Researcher: The target is a phosphoribosyltransferase from the Microgenomates group.

Target sequence: MVSQPIVAATIHDQAFEYYSWNQLGSDVYALAKQLLDDDSRFDRLIALAKGGLAPARALADFLKIDQLSSIQVEFYTGIGQRGQTPVITQSLPVQIKGERVLVFDDIVDSGKTFALASSYLTAHGAAEISTAALIVKPWTKHRPDYAVHTTEAWVIMPNEVRETIELLSQSWREKGDSTASIKRQLRKIGFDPGQVDDFV

Starting nanobody, numbered sequentially along the chain: EVQLVESGGGLVQAGGSLRLSCAASGFTIKGKIATWYRQAPGKEREWVAAIGPGGGTGYADSVKGRFTISRDNSKNTVYLQMNSLKPEDTAVYYCNVKDDSPSPVAEQYWGQGTQVTVSS

Predicted starting complex, target first:
Amino acid sequence: MVSQPIVAATIHDQAFEYYSWNQLGSDVYALAKQLLDDDSRFDRLIALAKGGLAPARALADFLKIDQLSSIQVEFYTGIGQRGQTPVITQSLPVQIKGERVLVFDDIVDSGKTFALASSYLTAHGAAEISTAALIVKPWTKHRPDYAVHTTEAWVIMPNEVRETIELLSQSWREKGDSTASIKRQLRKIGFDPGQVDDFV
Amino acid sequence: EVQLVESGGGLVQAGGSLRLSCAASGFTIKGKIATWYRQAPGKEREWVAAIGPGGGTGYADSVKGRFTISRDNSKNTVYLQMNSLKPEDTAVYYCNVKDDSPSPVAEQYWGQGTQVTVSS
Repeated sequence: MVSQPIVAATIHDQAFEYYSWNQLGSDVYALAKQLLDDDSRFDRLIALAKGGLAPARALADFLKIDQLSSIQVEFYTGIGQRGQTPVITQSLPVQIKGERVLVFDDIVDSGKTFALASSYLTAHGAAEISTAALIVKPWTKHRPDYAVHTTEAWVIMPNEVRETIELLSQSWREKGDSTASIKRQLRKIGFDPGQVDDFV
Repeated sequence: EVQLVESGGGLVQAGGSLRLSCAASGFTIKGKIATWYRQAPGKEREWVAAIGPGGGTGYADSVKGRFTISRDNSKNTVYLQMNSLKPEDTAVYYCNVKDDSPSPVAEQYWGQGTQVTVSS
């Protein structure tokens, strides 16, 4: 299967890569292929919510993993203010003692989420933990065991369209861009024109 | 007054070494992501190396094993050690520093660049 091209653009000196649903599907298959080629077997796939949820469903299908669970990690700057601290805000509702688990997220930036998830799963008795992601940032300290794509650019995931349009629109308007210019720049990045019109 | 200033570029023979520095003033690099880019004449700017606040590093395939990125937060400076230089490494080298933020609108800073020329 031939990968679909990633649309790339630079706006206000920020590089963007638009990650289509087709590219997501192709990369999930590529990731599954790596795991199948390693003859890796898992009792459970654990998606890191929210970003990992959509691609994890496809990954579980390719790998024939029946048990799909999720945990949610959020980053807080609390009292003490030593930087962002990852905290599990939605834990596992099932027992995993003795299981071989695959932990999956769409993008690994710092790797702190994988580190926390691995520590949590170890404390809950997982026998073996592997980590996988679609996209890894080159500055990641805690790289996953499996990955498909490395990029320094900001990746726009297909499940974050409205959120990203609204955030960029606000920021670019504050830089003095007109509504017409904002829409043109979003289309240049690869956003669907109808979604641009609806959410700007 | 916020600045990033690259230095250490120059003319060097193939096989030689250079060390680039990127000094920040008006803000701290601690907790931020630093990246080196380069742009050769008539070419698009390309990514070279990156270093995260926790010390994780990554390199473009064309420079792996030859270049090393590092940082010294106490001197507010990022470095690029370039060894075994080749003529194709000839470019203007730019430093970028940005927040370690999940936001696509995170603040970032660019330097003006330093020329590296590798003669055959």

Every structure here is a computer model, and every binding outcome is a prediction drawn from those models.

The first round is G56R, in the binder's CDR2. Does predicted binding go up, down or stay flat?

Modeller: Down, by a lot. The glycine only brushes the target's W139, T140 and K141. Arginine presses against that loop and reaches target R143, bringing like charges together. Bulk and repulsion may both count against it, despite a new salt bridge between binder R45 and target D13.

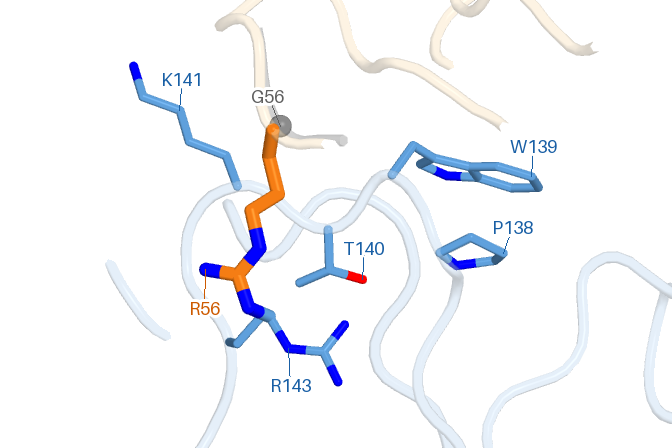
G56R beside target P138, W139, T140, K141 and R143, with the old side chain gray, the new one orange and target residues blue. Throughout, dashed lines are the polar contacts of just the one model drawn; the discussion ignores those that don't recur across predictions.

Researcher: Might I33P in CDR1, together with D100E in CDR3, be expected to bind more poorly?

Modeller: Yes, much poorer binding is expected. Binder I33 rests against target W139, while D100 sits near the like-charged target D109. Neither replacement keeps a stable contact, and binder K98 also leaves W139. Uncovering that tryptophan is a plausible cost, though the two effects can't be separated.

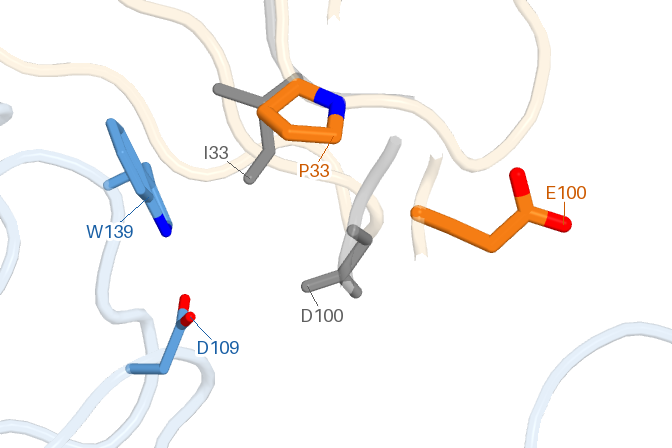
I33P and D100E, with target D109 and W139.

Researcher: Would P102N, in CDR3, count as affinity-maturing?

Modeller: No, predicted affinity stays about flat. The proline skims target Q84 and W154, and asparagine skims D109 and W154. Binder R45 again pairs with target D13. One marginal contact replaces another, and the starting design remains the baseline.

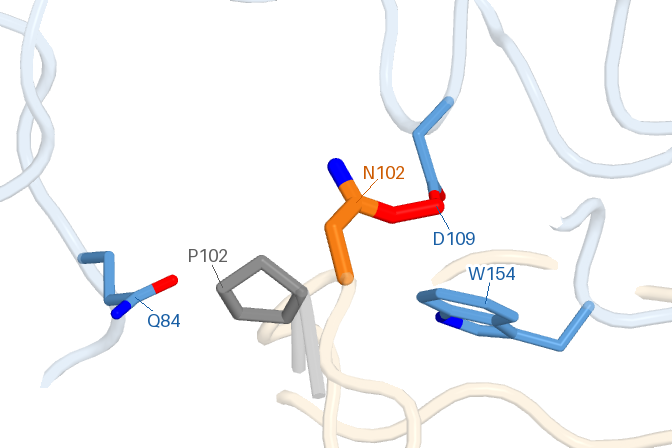
P102N, with target Q84, D109 and W154.

Researcher: Does T57I in CDR2, combined with D100N, leave binding intact?

Modeller: No, it is predicted to impair binding severely. Binder T57 lightly touches target P138 and R143, and D100N removes the charge near target D109. That might sound helpful, but the variant can't be placed reliably on the target, so there are no new contacts to explain the loss.

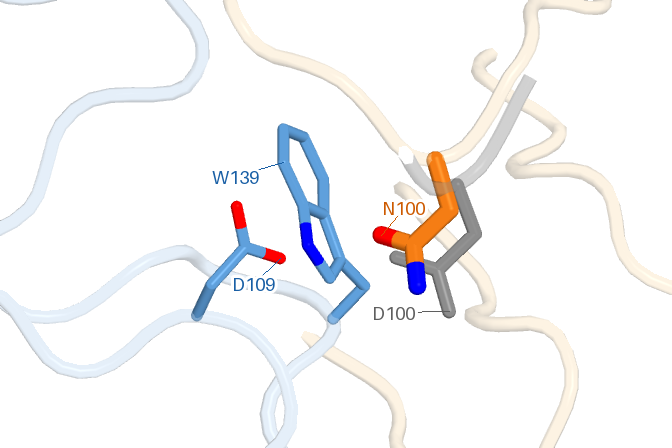
D100N laid onto the earlier design's pose, with target D109 and W139.

Researcher: Does G56E with P104L compromise binding relative to the baseline?

Modeller: Yes, heavily in the prediction, and no dependable binding mode emerges. Binder P104, in CDR3, nestles against target W154, L167 and L168, a hydrophobic patch suited to its compact ring. Leucine is also hydrophobic, but longer and more flexible. Glutamate meanwhile adds bulk beside the target's W139 loop. Either could be responsible.

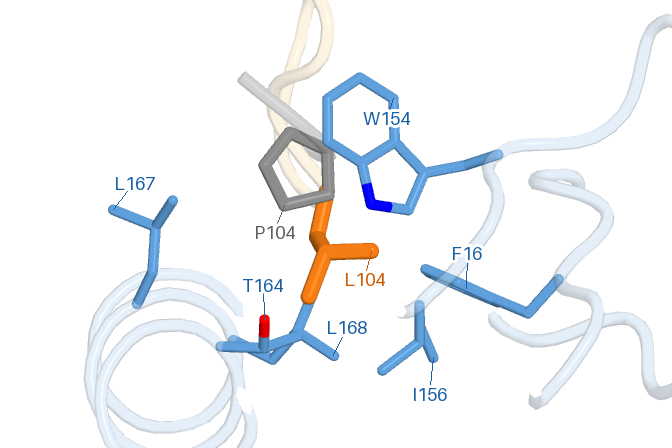
P104L laid onto the earlier design's pose, with target F16, W154, I156, T164, L167 and L168.

Researcher: Does the variant with S103T and P104G bind more tightly than the baseline?

Modeller: No, it should bind far less tightly, and its position on the target is uncertain. Binder S103 only grazes target W154, and threonine adds a methyl group there. Glycine removes the ring that meets the hydrophobic patch and loosens CDR3. I suspect the lost proline, but it isn't tested alone.

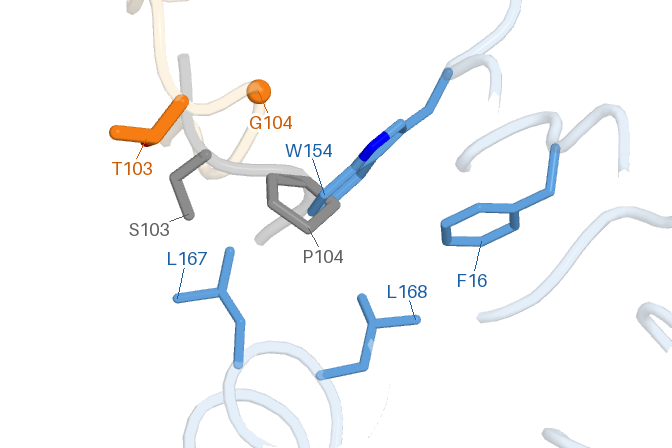
S103T and P104G, with target F16, W154, L167 and L168.

Researcher: Up, down or flat for I33Q?

Modeller: Down, with a clear predicted loss. Glutamine still lies against target W139, as isoleucine does, but binder K98 loses its contact with that ring. A polar amide is probably a poorer partner for the tryptophan than a branched hydrocarbon.

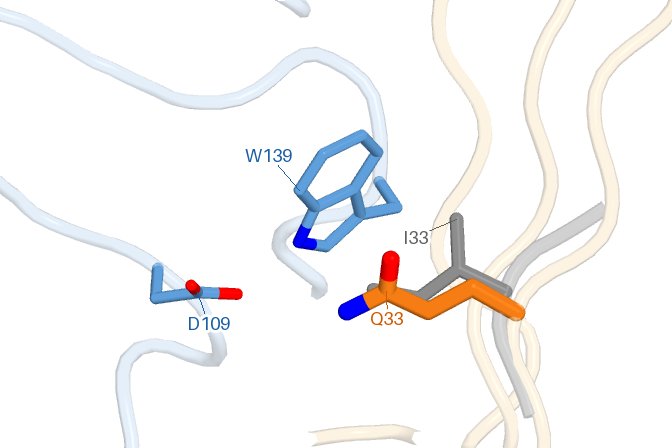
I33Q, with target D109 and W139.

Researcher: Should we expect poorer binding from A50K in CDR2 plus K98I in CDR3?

Modeller: Yes, far poorer binding is expected, with no trustworthy placement. Binder A50 fits against target P138 and W139, and K98 also leans on W139. A long, charged lysine may not fit the alanine's space, while isoleucine lacks the reach and charge that let lysine favor an aromatic ring. The blame can't be divided.

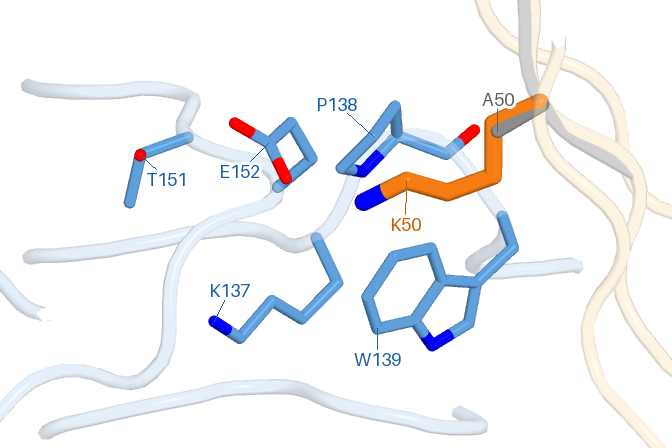
A50K laid onto the earlier design's pose, with target K137, P138, W139, T151 and E152.

Researcher: Would G58V with P102G mature affinity?

Modeller: No, predicted affinity erodes sharply, and the model settles on no clear arrangement. Binder G58, in CDR2, makes a backbone-to-backbone hydrogen bond with target P138, and a valine side chain could obstruct that close approach. P102 has little contact to lose, but glycine there could make CDR3 floppier.

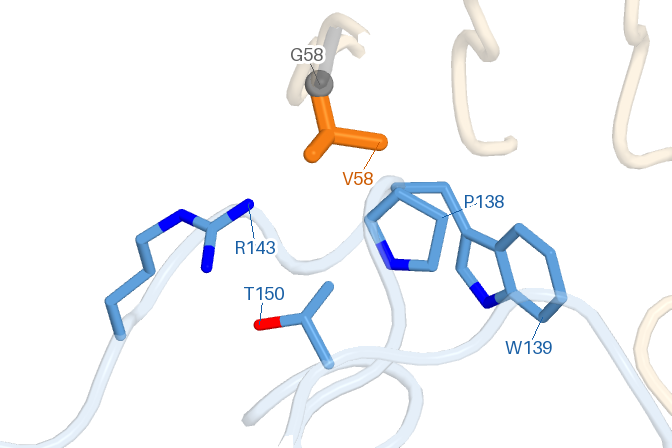
G58V laid onto the earlier design's pose, with target P138, W139, R143 and T150.

Researcher: Does binding stay intact with I33V and G58L?

Modeller: No, the prediction is badly impaired, again without a reliable complex. Valine shortens the side chain facing target W139, and leucine adds bulk where the binder's backbone meets target P138. Both variants that replace G58 fare badly, which suggests space is tight there, though each carries another substitution.

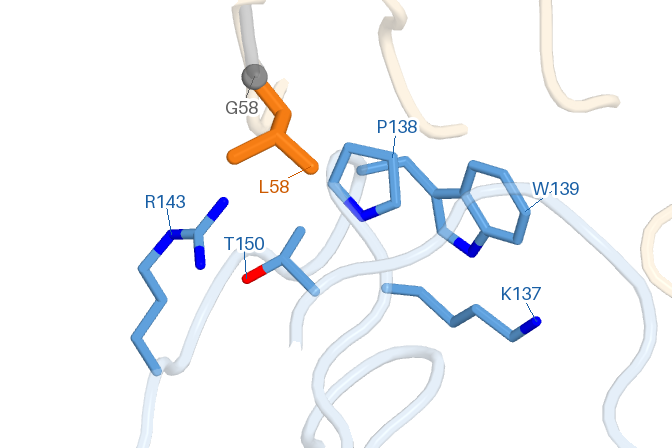
G58L laid onto the earlier design's pose, with target K137, P138, W139, R143 and T150.

Researcher: Does Q108R, in CDR3, compromise binding?

Modeller: No, it's a predicted improvement and becomes the baseline. The glutamine hydrogen-bonds to the backbone of target D13. Arginine instead bonds to the backbone of target H12 and to Q14, and lies along Q14 too. Its longer reach and hydrogen-donating tip seem to suit this polar stretch.

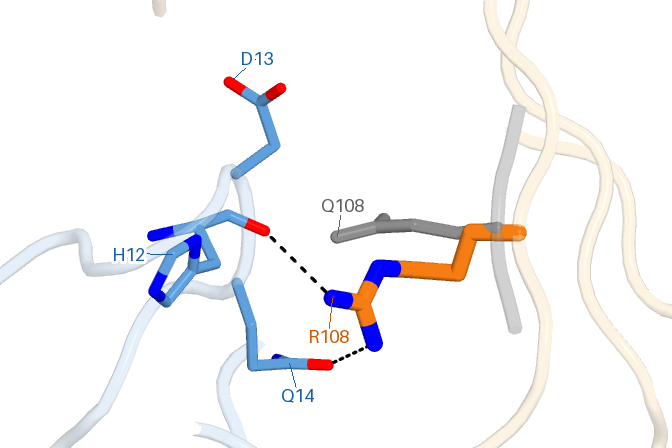
Q108R, with target H12, D13 and Q14.

Researcher: With G54E and T57W added in CDR2, does the binder hold more tightly than that baseline?

Modeller: Yes, more tightly in the prediction, so both are carried forward. Binder G54 has a backbone hydrogen bond to target K141. Glutamate lies against K141 and forms a salt bridge with target K112, a sensible match for a lysine-rich surface. T57 only brushes target P138, T140 and R143, whereas W57 makes a backbone hydrogen bond to R143. The gain belongs to the pair.

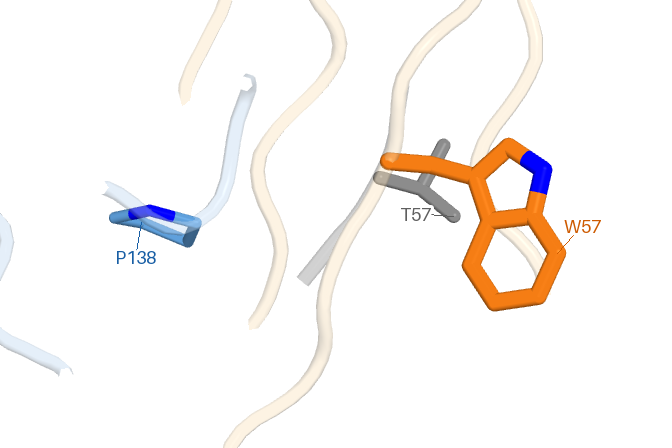
T57W, with target P138.

Researcher: Next are E54K and its neighbor G55V. Up, down or flat?

Modeller: Down, steeply, according to the model. Lysine at binder position 54 gives up the salt bridge to target K112 and the contact with K141, finding no lasting partner. Valine touches K141, where G55 has no regular contact, and binder P102 gains a backbone hydrogen bond to target W154. Putting a positive charge near those lysines may outweigh these additions, though the valine could also hurt.

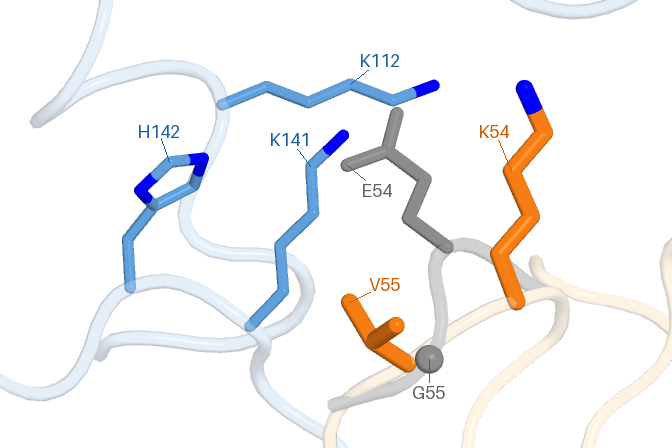
E54K and G55V, with target K112, K141 and H142.

Researcher: Might I33M with G56S be expected to bind more poorly?

Modeller: Yes, a large drop is expected, and the binding geometry is unresolved. Methionine swaps the branched side chain against target W139 for a flexible one. Serine adds only a little bulk beside target W139, T140 and K141. Both positions have already proved sensitive in the predictions, so either could matter.

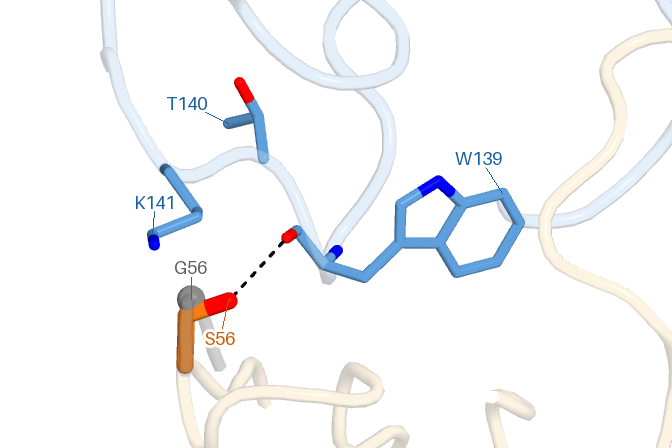
G56S, with target W139, T140 and K141.

Researcher: Would T35I in CDR1 and V105M in CDR3 be affinity-maturing?

Modeller: Yes, they raise predicted affinity and join the baseline. Binder T35 hardly reaches target W139, but isoleucine sits against it. In the preceding baseline, V105 rests on target S171, while methionine extends to H12, W172 and K175 as well. Binder P102 gains a backbone hydrogen bond to target W154.

Broader nonpolar contact probably explains the gain, though neither substitution is isolated. It comes even as binder K98 leaves W139 and E54 loses its salt bridge to target K112, so those contacts appear dispensable here.

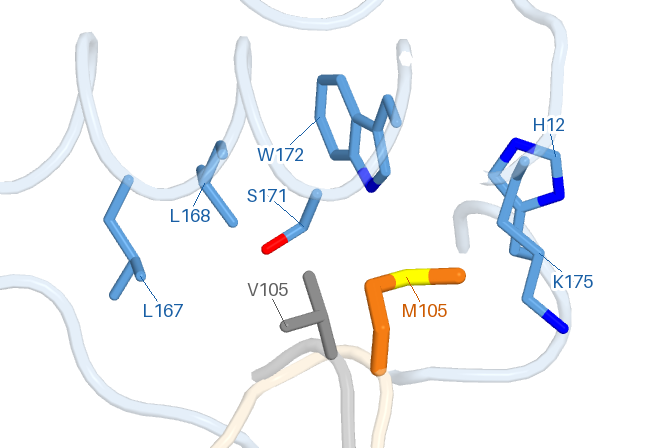
V105M, with target H12, L167, L168, S171, W172 and K175.

Researcher: Does G56L leave binding intact?

Modeller: No, it is predicted to damage binding greatly, and the variant has no convincing placement. The glycine lies lightly along the target loop from P138 to K141. Leucine is uncharged, so repulsion can't be the whole story at this position. With arginine also losing alone, and glutamate and serine losing in pairs, the simplest inference is that the spot needs glycine's small size or backbone freedom.

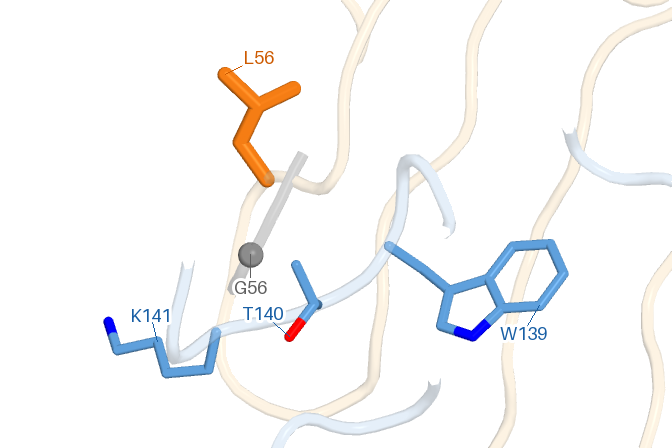
G56L laid onto the earlier design's pose, with target W139, T140 and K141.

Researcher: Does D100M compromise binding relative to the baseline?

Modeller: Yes, predicted binding is plainly weaker. Binder D100 now just skirts target S110 and K112. Methionine makes fuller contact with S110, reaches W139, and binder K98 returns to W139. The contacts don't explain the loss.

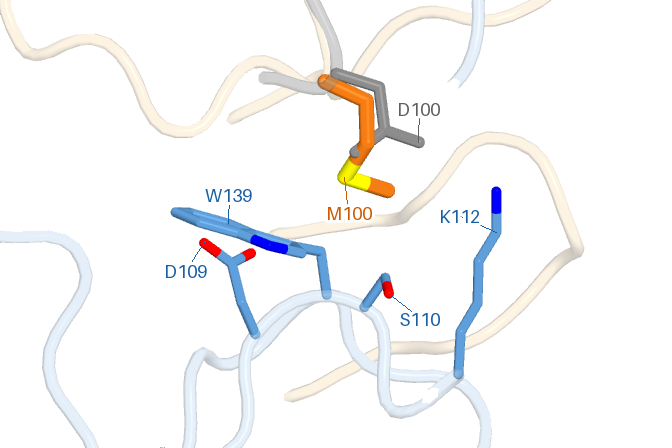
D100M, with target D109, S110, K112 and W139.

Researcher: Which design comes out best overall?

Modeller: The one carrying T35I, G54E, T57W, V105M and Q108R. It is predicted to bind far better than the start, with a confidently modelled interface.

Its sequence is: EVQLVESGGGLVQAGGSLRLSCAASGFTIKGKIAIWYRQAPGKEREWVAAIGPEGGWGYADSVKGRFTISRDNSKNTVYLQMNSLKPEDTAVYYCNVKDDSPSPMAERYWGQGTQVTVSS

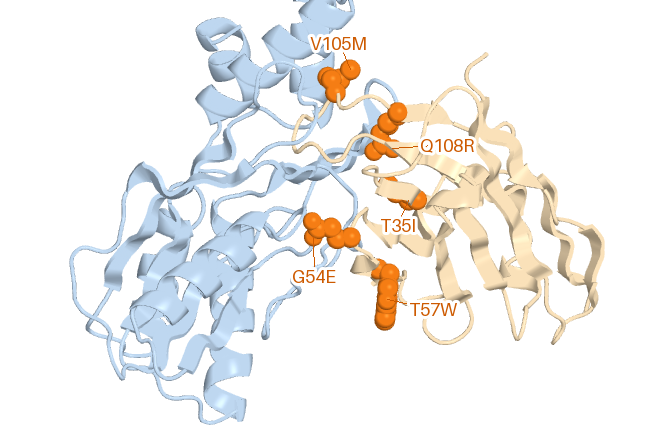
The whole final complex, with the target pale blue, the binder pale orange and the side chains that differ from the start as orange spheres.

Researcher: What does this target want from a binder?

Modeller: The predictions favor nonpolar cover in two regions. Around target P138 and W139, that means branched binder side chains at I33 and I35, a small A50 and the framework's W47. On the other side, compact P104 meets target F16, W154, L167 and L168, while the longer M105 reaches H12, S171, W172 and K175.

Polar contacts surround these. Binder E54, W57, G58 and P102 make backbone hydrogen bonds with target K141, R143, P138 and W154, respectively. Binder Y37 hydrogen-bonds to target E152. In the final model, the long, positive R108 also pairs with E152 while bonding to Q14, and binder W110 rests on target D13.

The predictions argue against any side chain at binder position 56, a polar residue at 33, and replacing D100 merely to add contact. Less certainly, because the evidence comes from paired substitutions, they favor keeping A50, G58 and P104, and avoiding positive charge at position 54, near the target's lysines.